Biochemist: The target is a DUF4783 domain-containing protein from Bacteroidota, possibly a single domain of it: MKCFDTPQKFALPLLALLFLSASADLSSISGYISTGNAKGLSAHFDNLVELHLDDQEGTFSRTQAEQIMKDFFRQYPPRTFSFLQDGISEGANMQYAIGTYVSGSRKFRTYVYLKKRNGQMLIQELSFQYE

The starting antibody Fv, numbered sequentially along each chain, is: VH: EVQLVESGGSVVQPGRALRLSCAASGITISDYNMYWVRQAPGKGLEWLGYIRRNSGRTYYADSVKGRFTISRDNSKNTLYLQMNSLRIEDTAVYYCAKFPELGFFEDREVGVWGQGTTVTVSS VL: QSVLTQPRSVSGSPGQSVTISCTGTSSDDNLIYYVSWYQQHPGKAPKFMIYDVSDRPSGVPDRFSGSKSGNTASLIISGLQAEDEADYYCSSFLANDRYVFGGGTQLTVL

Structure prediction before any mutation:
């Protein structure tokens, strides 16, 4: 006699799909930062981005922020970059990531702050702080 | 509980100067962008400027740029608005405010208005 | 001229829904972001009703909701009540560290 010994799994895929769609693509963002790819990085920017870079600070459009990041990567070419930690808010609406950016002998703590927009996590704030 | 309390509003003649204060409690003001907003009698809200968290860099509306200066004293947890060369059209209720910002921490998501302080510019 | 355009007034009956619009100009410099909505009763300071387009502060009834399509944000008030009669303002961050308010909308509950 054949019995079905395993309980059926119901409703689980719906919840799992919602969580997956809310997460930021930190692998792609890390890749763009690691290679100094300002154009690729800017595809993850919201329409307004707060930047804190060396002596430059302000709230910029995506296009302005792309050019600022291009200049930053030219001035401080990435040797290494990796995220050290990240966290996501309850409800998956907000996410942060903190990393270490090395350029030559200089080391920056990198802070990336993201918010969900139409199912996609977009960068709202990006900071590189000298250590 | 976060509170903002404005003070320093008075009746002054055109061409005079006046300094408004905004005493904060429940937050450290240098950790947040802090705003000044005014409302002329029977009119809408007008943004005047803000002071950016941490750096203290300031930004102004064109209507007051060059005449008004925003500053803060972190040791007193107090925001200031220095108003110079006052005009009759500067007559308004003046508010300080903390607006909700994107943040992983709850304090950045909370918005607070002060009660307002009244400035009347008349001869 | 105001960067954000709101209707001067709207009205509705108790229990109905009303929508208040807030439209930025089509200039790239004046695209609206991070829209917030404020309620103001006569003689009182403004109160945050909605921030960041659709987020509702704790203590604000869920019959208040916000949305944005293109360069137009909307405040929707469902189940209209007498105490909703007030002035309503939108605001937005703009590029280059600018912040602006709309001209305000007077809501009358009939």
């Amino acid at each position: 006699m054949k019995c079905f010994d395993t309980p059926q799994k119901f409703a689980l895929p719906l919840l799992a799909l919602l969580f997956l769609s809310a997460s930021a693509d930190l692998s792609s963002i890390s890749g763009y930062i690691s290679t100094g790819n300002a154009k690729g990085l800017s595809a993850h920017f919201d329409n307004l981005v707060e930047l804190h870079l060396d002596d430059q600070e302000g709230t910029f459009s995506r296009t302005q922020a792309e050019q600022i990041m291009k200049d930053f990567f030219r001035q401080y070419p990435p040797r290494t970059f990796s995220f050290l930690q990240d966290g996501i808010s309850e409800g998956a609406n907000m996410q942060y990531a903190i990393g270490t950016y090395v350029s030559g002998s200089r080391k920056f703590r990198t802070y990336v702050y993201l918010k969900k927009r139409n199912g996609q996590m977009l960068i709202q704030e990006l900071s590189f702080q000298y250590e | 509980e976060v509170q903002l309390v404005e003070s320093g509003g008075s009746v002054v003649q055109p061409g005079r100067a006046l300094r408004l204060s905004c005493a904060a409690s429940g937050i450290t003001i240098s950790d947040y962008n802090m705003y000044w907003v005014r409302q002329a009698p029977g009119k809408g809200l007008e943004w005047l400027g803000y002071i950016r968290r941490n750096s203290g860099r300031t930004y102004y509306a064109d209507s007051v740029k060059g005449r008004f200066t925003i500053s803060r004293d972190n040791s007193k947890n107090t925001l200031y608005l220095q108003m110079n060369s006052l005009r009759i059209e500067d007559t308004a209720v003046y508010y300080c405010a903390k607006f909700p910002e994107l943040g992983f921490f709850e304090d950045r998501e909370v918005g607070v208005w002060g009660q307002g302080t009244t400035v009347t510019v008349s001869s | 001229q105001s960067v954000l355009t709101q209707p001067r007034s709207v009205s509705g009956s108790p229990g109905q829904s009303v929508t208040i619009s807030c439209t930025g100009t089509s200039s790239d410099d004046n695209l609206i972001y991070y829209v917030s909505w404020y309620q103001q009763h006569p003689g009182k300071a403004p109160k945050f009703m909605i921030y960041d387009v659709s987020d509702r502060p704790s203590g604000v009834p869920d019959r208040f909701s916000g949305s944005k399509s293109g360069n137009t944000a909307s405040l929707i008030i469902s189940g209209l009540q007498a105490e909703d009669e007030a002035d309503y303002y939108c605001s937005s961050f703009l590029a280059n560290d600018r912040y602006v308010f709309g001209g305000g909308t007077q809501l009358t509950v009939l």

Structural biologist: Every structure and binding outcome here is a computational prediction, not a measurement.

Biochemist: What does light-chain D97S do in CDR-L3?

Structural biologist: It ranks far worse than the starting design. Asp97 lies against the target's Gly58 and Thr59, hydrogen-bonding to Thr59's backbone and side chain. With serine, the antibody cannot be placed reliably, which suggests the shorter, neutral group cannot replace that carboxylate.

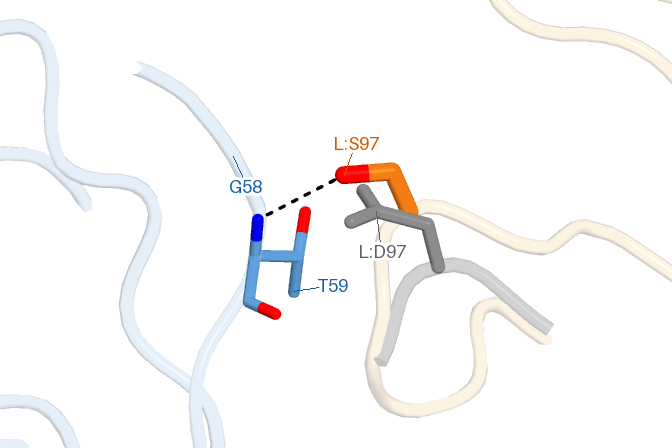
Light-chain D97S beside target Gly58 and Thr59, with the old side chain gray, the new one orange and target residues blue. The close-ups each come from a single predicted structure, whose polar contacts are dashed; only those that persist from model to model count as bonds in the text.

Biochemist: And heavy-chain R52I, in CDR-H2?

Structural biologist: This is predicted to be strongly deleterious. Arg52 forms salt bridges with the target's Glu50 and Glu57, touches Gly58 and hydrogen-bonds to Thr59. Isoleucine offers neither charge nor side-chain donors to this acidic patch, a likely reason the predicted docking becomes uncertain.

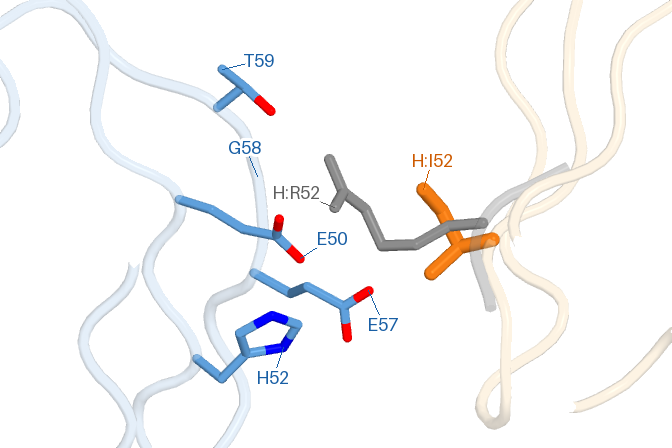
Heavy-chain R52I overlaid on the earlier pose, with target Glu50, Glu57 and Thr59.

Biochemist: What about heavy-chain R108A, in CDR-H3?

Structural biologist: It is predicted to be neutral. The salt bridge to target Glu125 disappears, and heavy-chain Phe104 loses contact with target Gly87, Ile88 and Ser89. Perhaps heavy-chain Arg53, which also pairs with Glu125, makes the bridge dispensable. Arg108 stays.

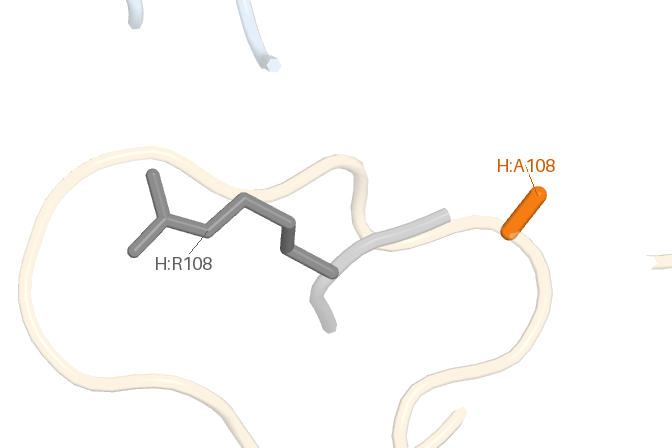
Heavy-chain R108A, with the old binder overlaid on the new pose and no target residue close enough to draw.

Biochemist: How does light-chain F93L fare in CDR-L3?

Structural biologist: It ranks better and becomes the running best. Phe93 only grazes target Leu48, whereas leucine settles against Thr59. A smaller, branched hydrophobe seems to fit this strand surface more closely, although heavy-chain Arg52 loses its contacts with target Gly58 and Thr59.

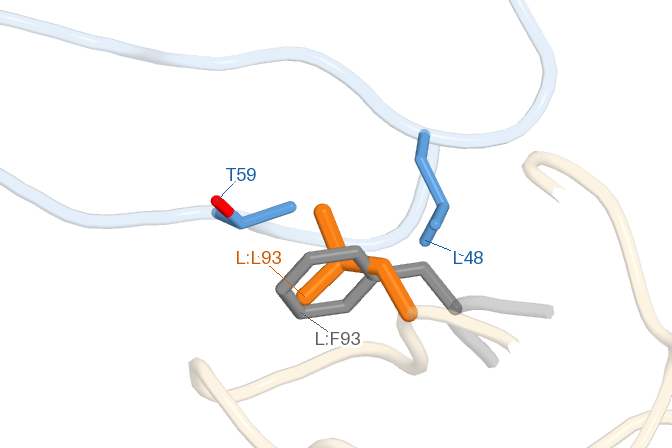
Light-chain F93L with target Leu48 and Thr59.

Biochemist: Two residues along, what happens with light-chain A95V?

Structural biologist: The mutant is less likely to bind than the running best, by the model. Ala95 lightly brushes the target's Leu48, Thr59, Phe60, Ser61 and Gln64. Valine presses on Ser61, and its branching may be awkward in such close quarters.

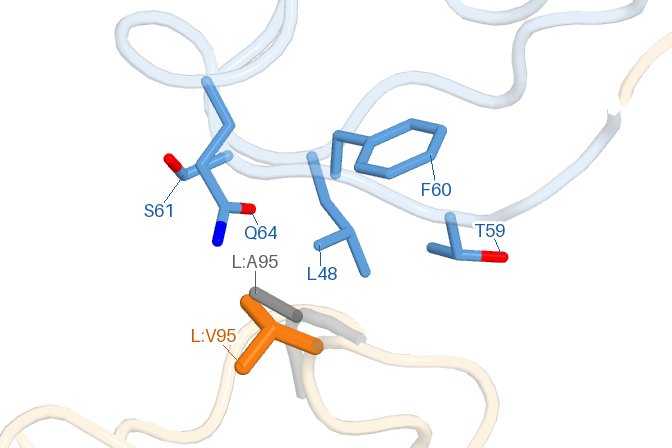
Light-chain A95V among target Leu48, Thr59, Phe60, Ser61 and Gln64.

Biochemist: What comes of heavy-chain L102R, in CDR-H3?

Structural biologist: It is predicted to bind better, so it is carried forward. Leu102 touches only target Gln124. Arginine keeps that contact, reaches Leu48 and hydrogen-bonds to its backbone, as light-chain Tyr34 lets go of Leu48. A long side chain with a donor tip plausibly suits a spot offering both nonpolar surface and a backbone carbonyl.

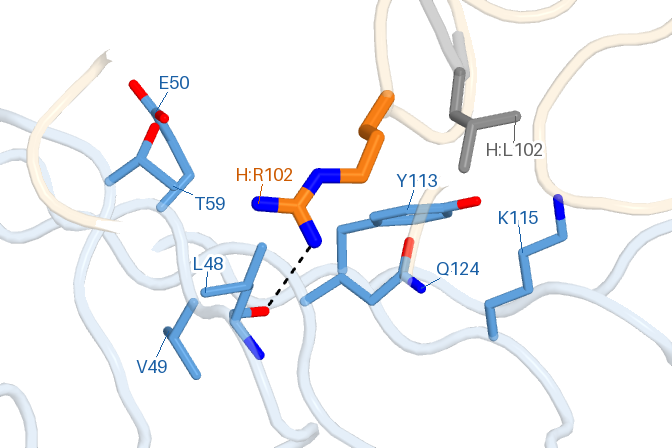
Heavy-chain L102R with target residues including Leu48, Glu50 and Gln124.

Biochemist: And light-chain A95F?

Structural biologist: That ranks far worse than the running best. Alanine's glancing contacts give way to a ring pressed against target Phe60 and Ser61. Taken with valine, this suggests there is little spare room here.

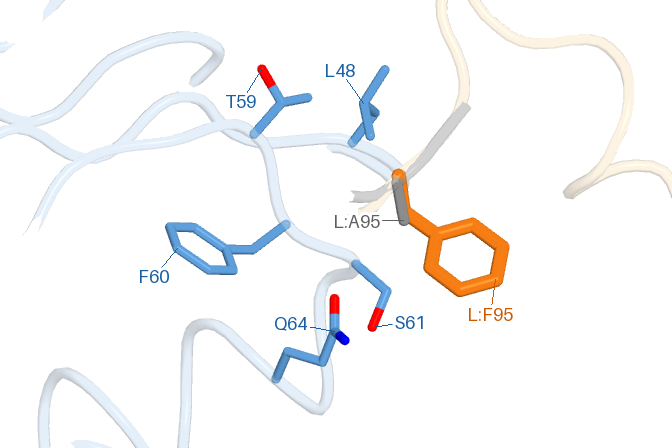
Light-chain A95F with target Leu48, Phe60 and Ser61.

Biochemist: What does the model make of heavy-chain R52E?

Structural biologist: Predicted binding is much worse. Arginine's bridges to target Glu50 and Glu57 are lost, and no dependable arrangement emerges. Glutamate would probably repel both, but neutral isoleucine also does badly, so the positive charge itself appears to matter.

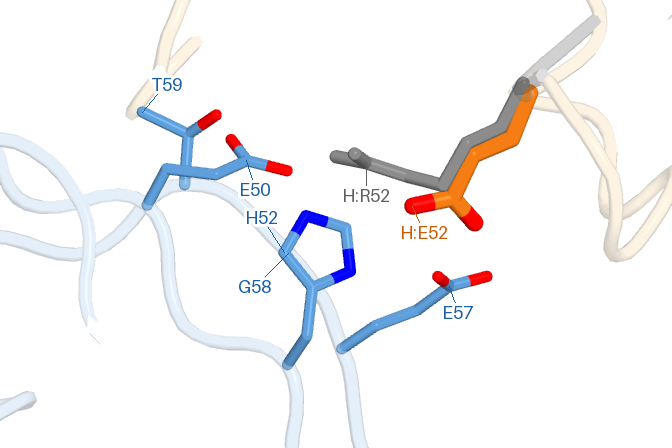
Heavy-chain R52E overlaid on the earlier pose, with target Glu50 and Glu57.

Biochemist: What about heavy-chain E101D together with light-chain A95P?

Structural biologist: The pair is predicted to be beneficial, and both mutations join the running best. Neither acid at heavy-chain 101 makes a lasting target contact. Pro95 rests on target Leu48 and Ser61, which alanine only skims, and heavy-chain Arg52 regains its hydrogen bond to target Thr59. Proline's compact ring may fit and stiffen the loop, but neither mutation appears alone, so the credit cannot be assigned.

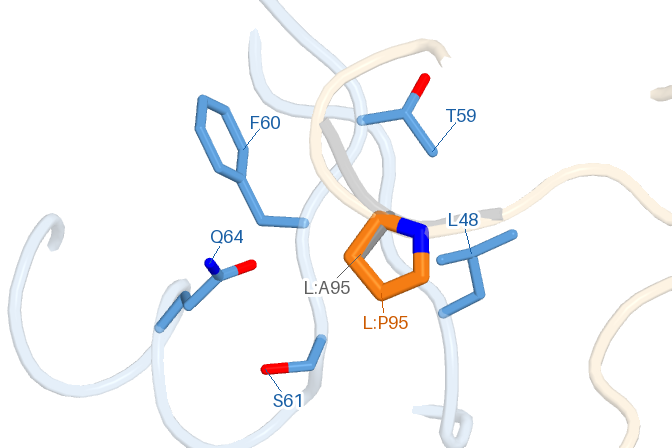
Light-chain A95P with target Leu48, Phe60 and Ser61.

Biochemist: How does light-chain L93Y compare?

Structural biologist: By the model, it is far less likely to bind. Leu93 now sits against both target Leu48 and Thr59, while tyrosine only grazes Leu48. Light-chain Pro95 also loses target Ser61, and heavy-chain Arg52 its bond to Thr59, so the bulky ring may unsettle its neighbours.

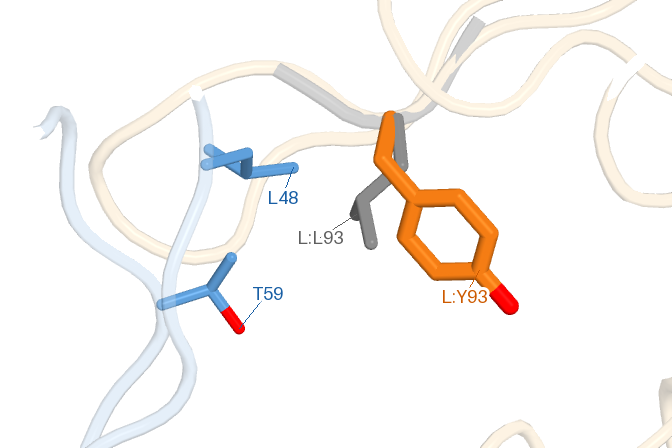
Light-chain L93Y with target Leu48 and Thr59.

Biochemist: And heavy-chain G103D, in CDR-H3?

Structural biologist: This mutant ranks much worse. Gly103 just brushes target Tyr113 and Glu125. Aspartate holds no contact, and heavy-chain Arg57 loses a salt bridge to target Glu57. The loop may need glycine's small size or flexibility, or the acid may be repelled by Glu125.

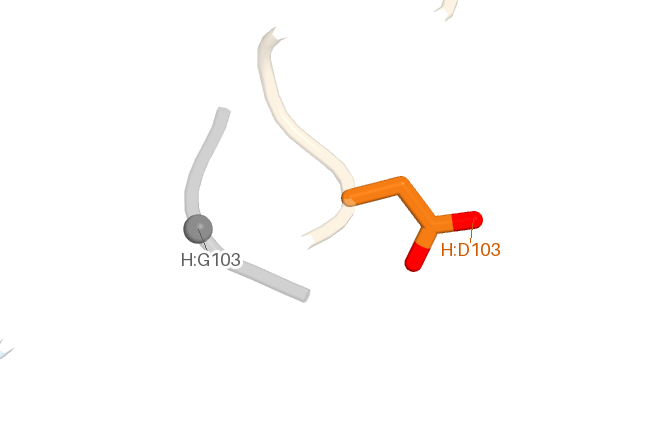
Heavy-chain G103D, with the old binder overlaid on the new pose and no target residue close enough to draw.

Biochemist: What does light-chain L93F do?

Structural biologist: Restoring the original residue is predicted to be deleterious. Leucine's fit against target Leu48 and Thr59 shrinks to a faint touch on Leu48, though light-chain Tyr34 recovers its bond to that residue's backbone. Leucine thus outranks phenylalanine in two backgrounds.

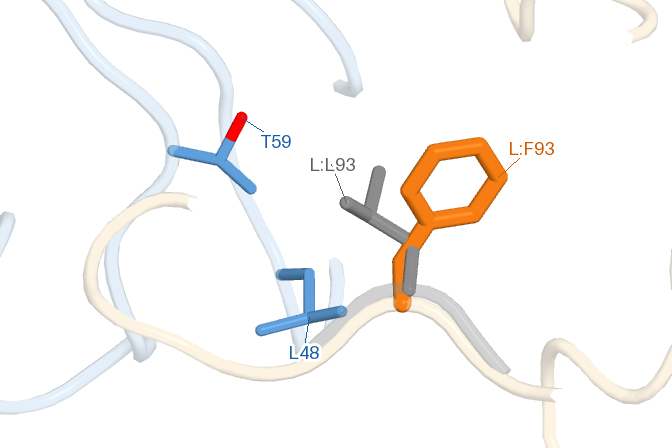
Light-chain L93F with target Leu48 and Thr59.

Biochemist: What happens with light-chain D97P?

Structural biologist: It is predicted to bind far worse. Proline still touches target Thr59 but loses aspartate's hydrogen bonds and the Gly58 contact. Heavy-chain Arg52 and Arg53 also lose their links to target Thr59 and Glu50, respectively. Alongside serine, this points to a need for aspartate's particular hydrogen bonding.

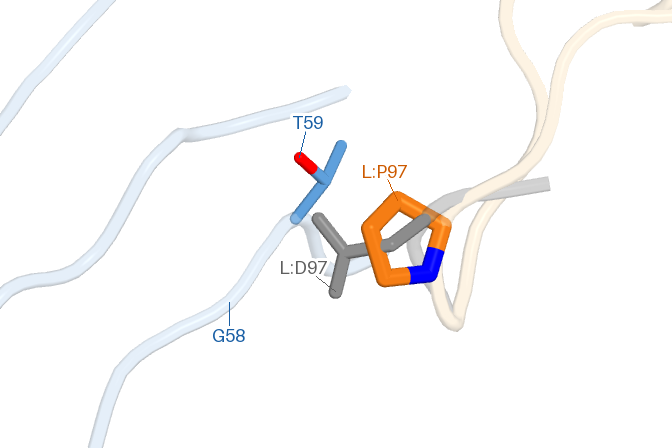
Light-chain D97P with target Gly58 and Thr59.

Biochemist: And light-chain Y34F, in CDR-L1?

Structural biologist: The ranking is essentially unchanged, and tyrosine stays. In this background either ring only skims target Leu48, so the hydroxyl seems to contribute little.

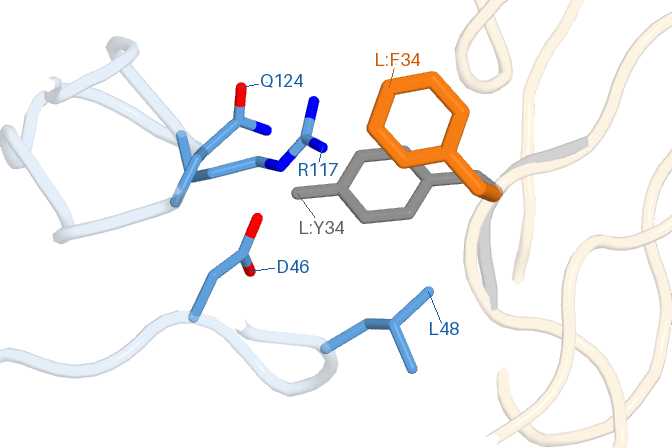
Light-chain Y34F with target Asp46, Leu48, Arg117 and Gln124.

Biochemist: How does heavy-chain E109Q fare in CDR-H3?

Structural biologist: The model finds it more likely to bind, making it the running best. Glu109 has no persistent target contact. Glutamine brushes target Met94, and heavy-chain Arg102 gains contact with target Tyr113. Removing a negative charge may help against this partly acidic surface, though such small contact changes explain little.

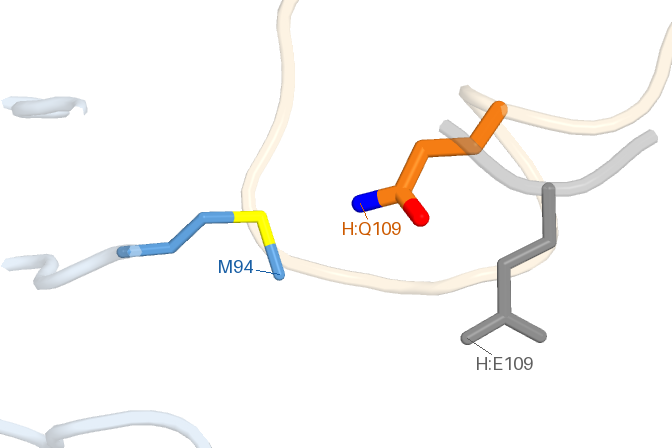
Heavy-chain E109Q with target Met94.

Biochemist: What about heavy-chain N54G, in CDR-H2?

Structural biologist: It ranks about level with the running best and is not kept. Neither residue engages the target consistently, which fits a neutral result.

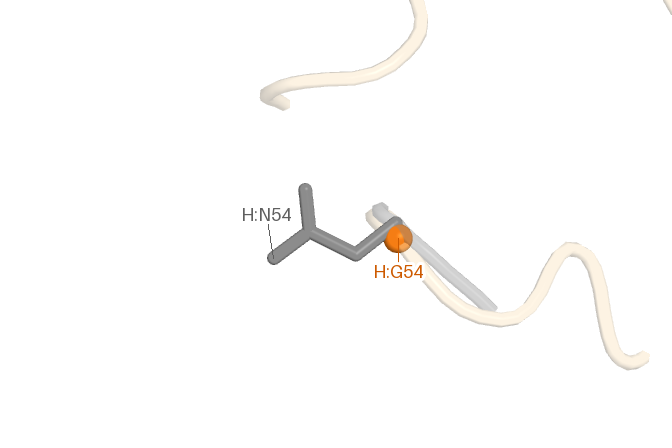
Heavy-chain N54G, with no target residue close enough to draw.

Biochemist: Which design is best overall?

Structural biologist: It carries heavy-chain E101D, L102R and E109Q with light-chain F93L and A95P. It ranks far better than the start, and its interface is confidently predicted. The sequence is: VH: EVQLVESGGSVVQPGRALRLSCAASGITISDYNMYWVRQAPGKGLEWLGYIRRNSGRTYYADSVKGRFTISRDNSKNTLYLQMNSLRIEDTAVYYCAKFPDRGFFEDRQVGVWGQGTTVTVSS VL: QSVLTQPRSVSGSPGQSVTISCTGTSSDDNLIYYVSWYQQHPGKAPKFMIYDVSDRPSGVPDRFSGSKSGNTASLIISGLQAEDEADYYCSSLLPNDRYVFGGGTQLTVL

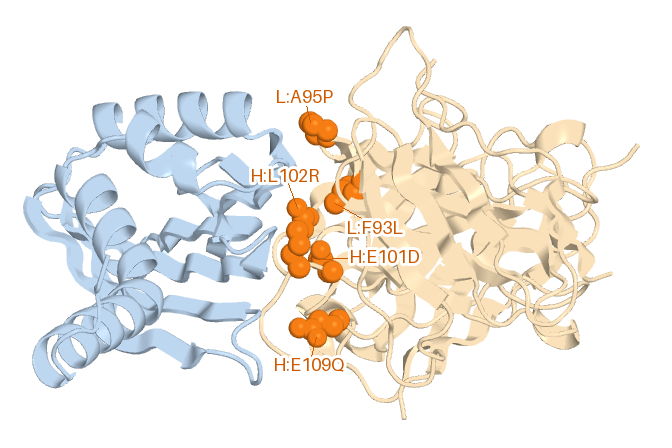
The final complex, with the target pale blue, the antibody pale orange and side chains that differ from the start as orange spheres.

Biochemist: So what does this target want from a binder?

Structural biologist: The predictions favor positive charge facing its acidic patch. Heavy-chain Arg52, Arg53 and Arg102 all end up bridging target Glu50, although heavy-chain Asp101 sits close by with the same charge as that glutamate. Arg53 and the seemingly dispensable Arg108 pair with target Glu125.

Along the target's Thr59 strand and neighbouring Leu48, they favor light-chain Asp97 for hydrogen bonding, an aliphatic Leu93 and a compact residue at 95, with proline supported only alongside heavy-chain E101D. In CDR-H3, they favor glycine over aspartate at 103 and glutamine over glutamate at 109.

Other modelled contacts go untested by mutation. Heavy-chain Phe104 covers the target surface around Ile88, Tyr96 and Tyr113, light-chain Asn96 pairs backbones with target Thr59, and light-chain Asp52 and Asp55 meet the target's basic patch at Lys115 and Arg117.

The predictions argue against losing heavy-chain Arg52 or light-chain Asp97, putting an acid at heavy-chain 103, or placing aromatic rings at light-chain 93 or valine or phenylalanine at light-chain 95.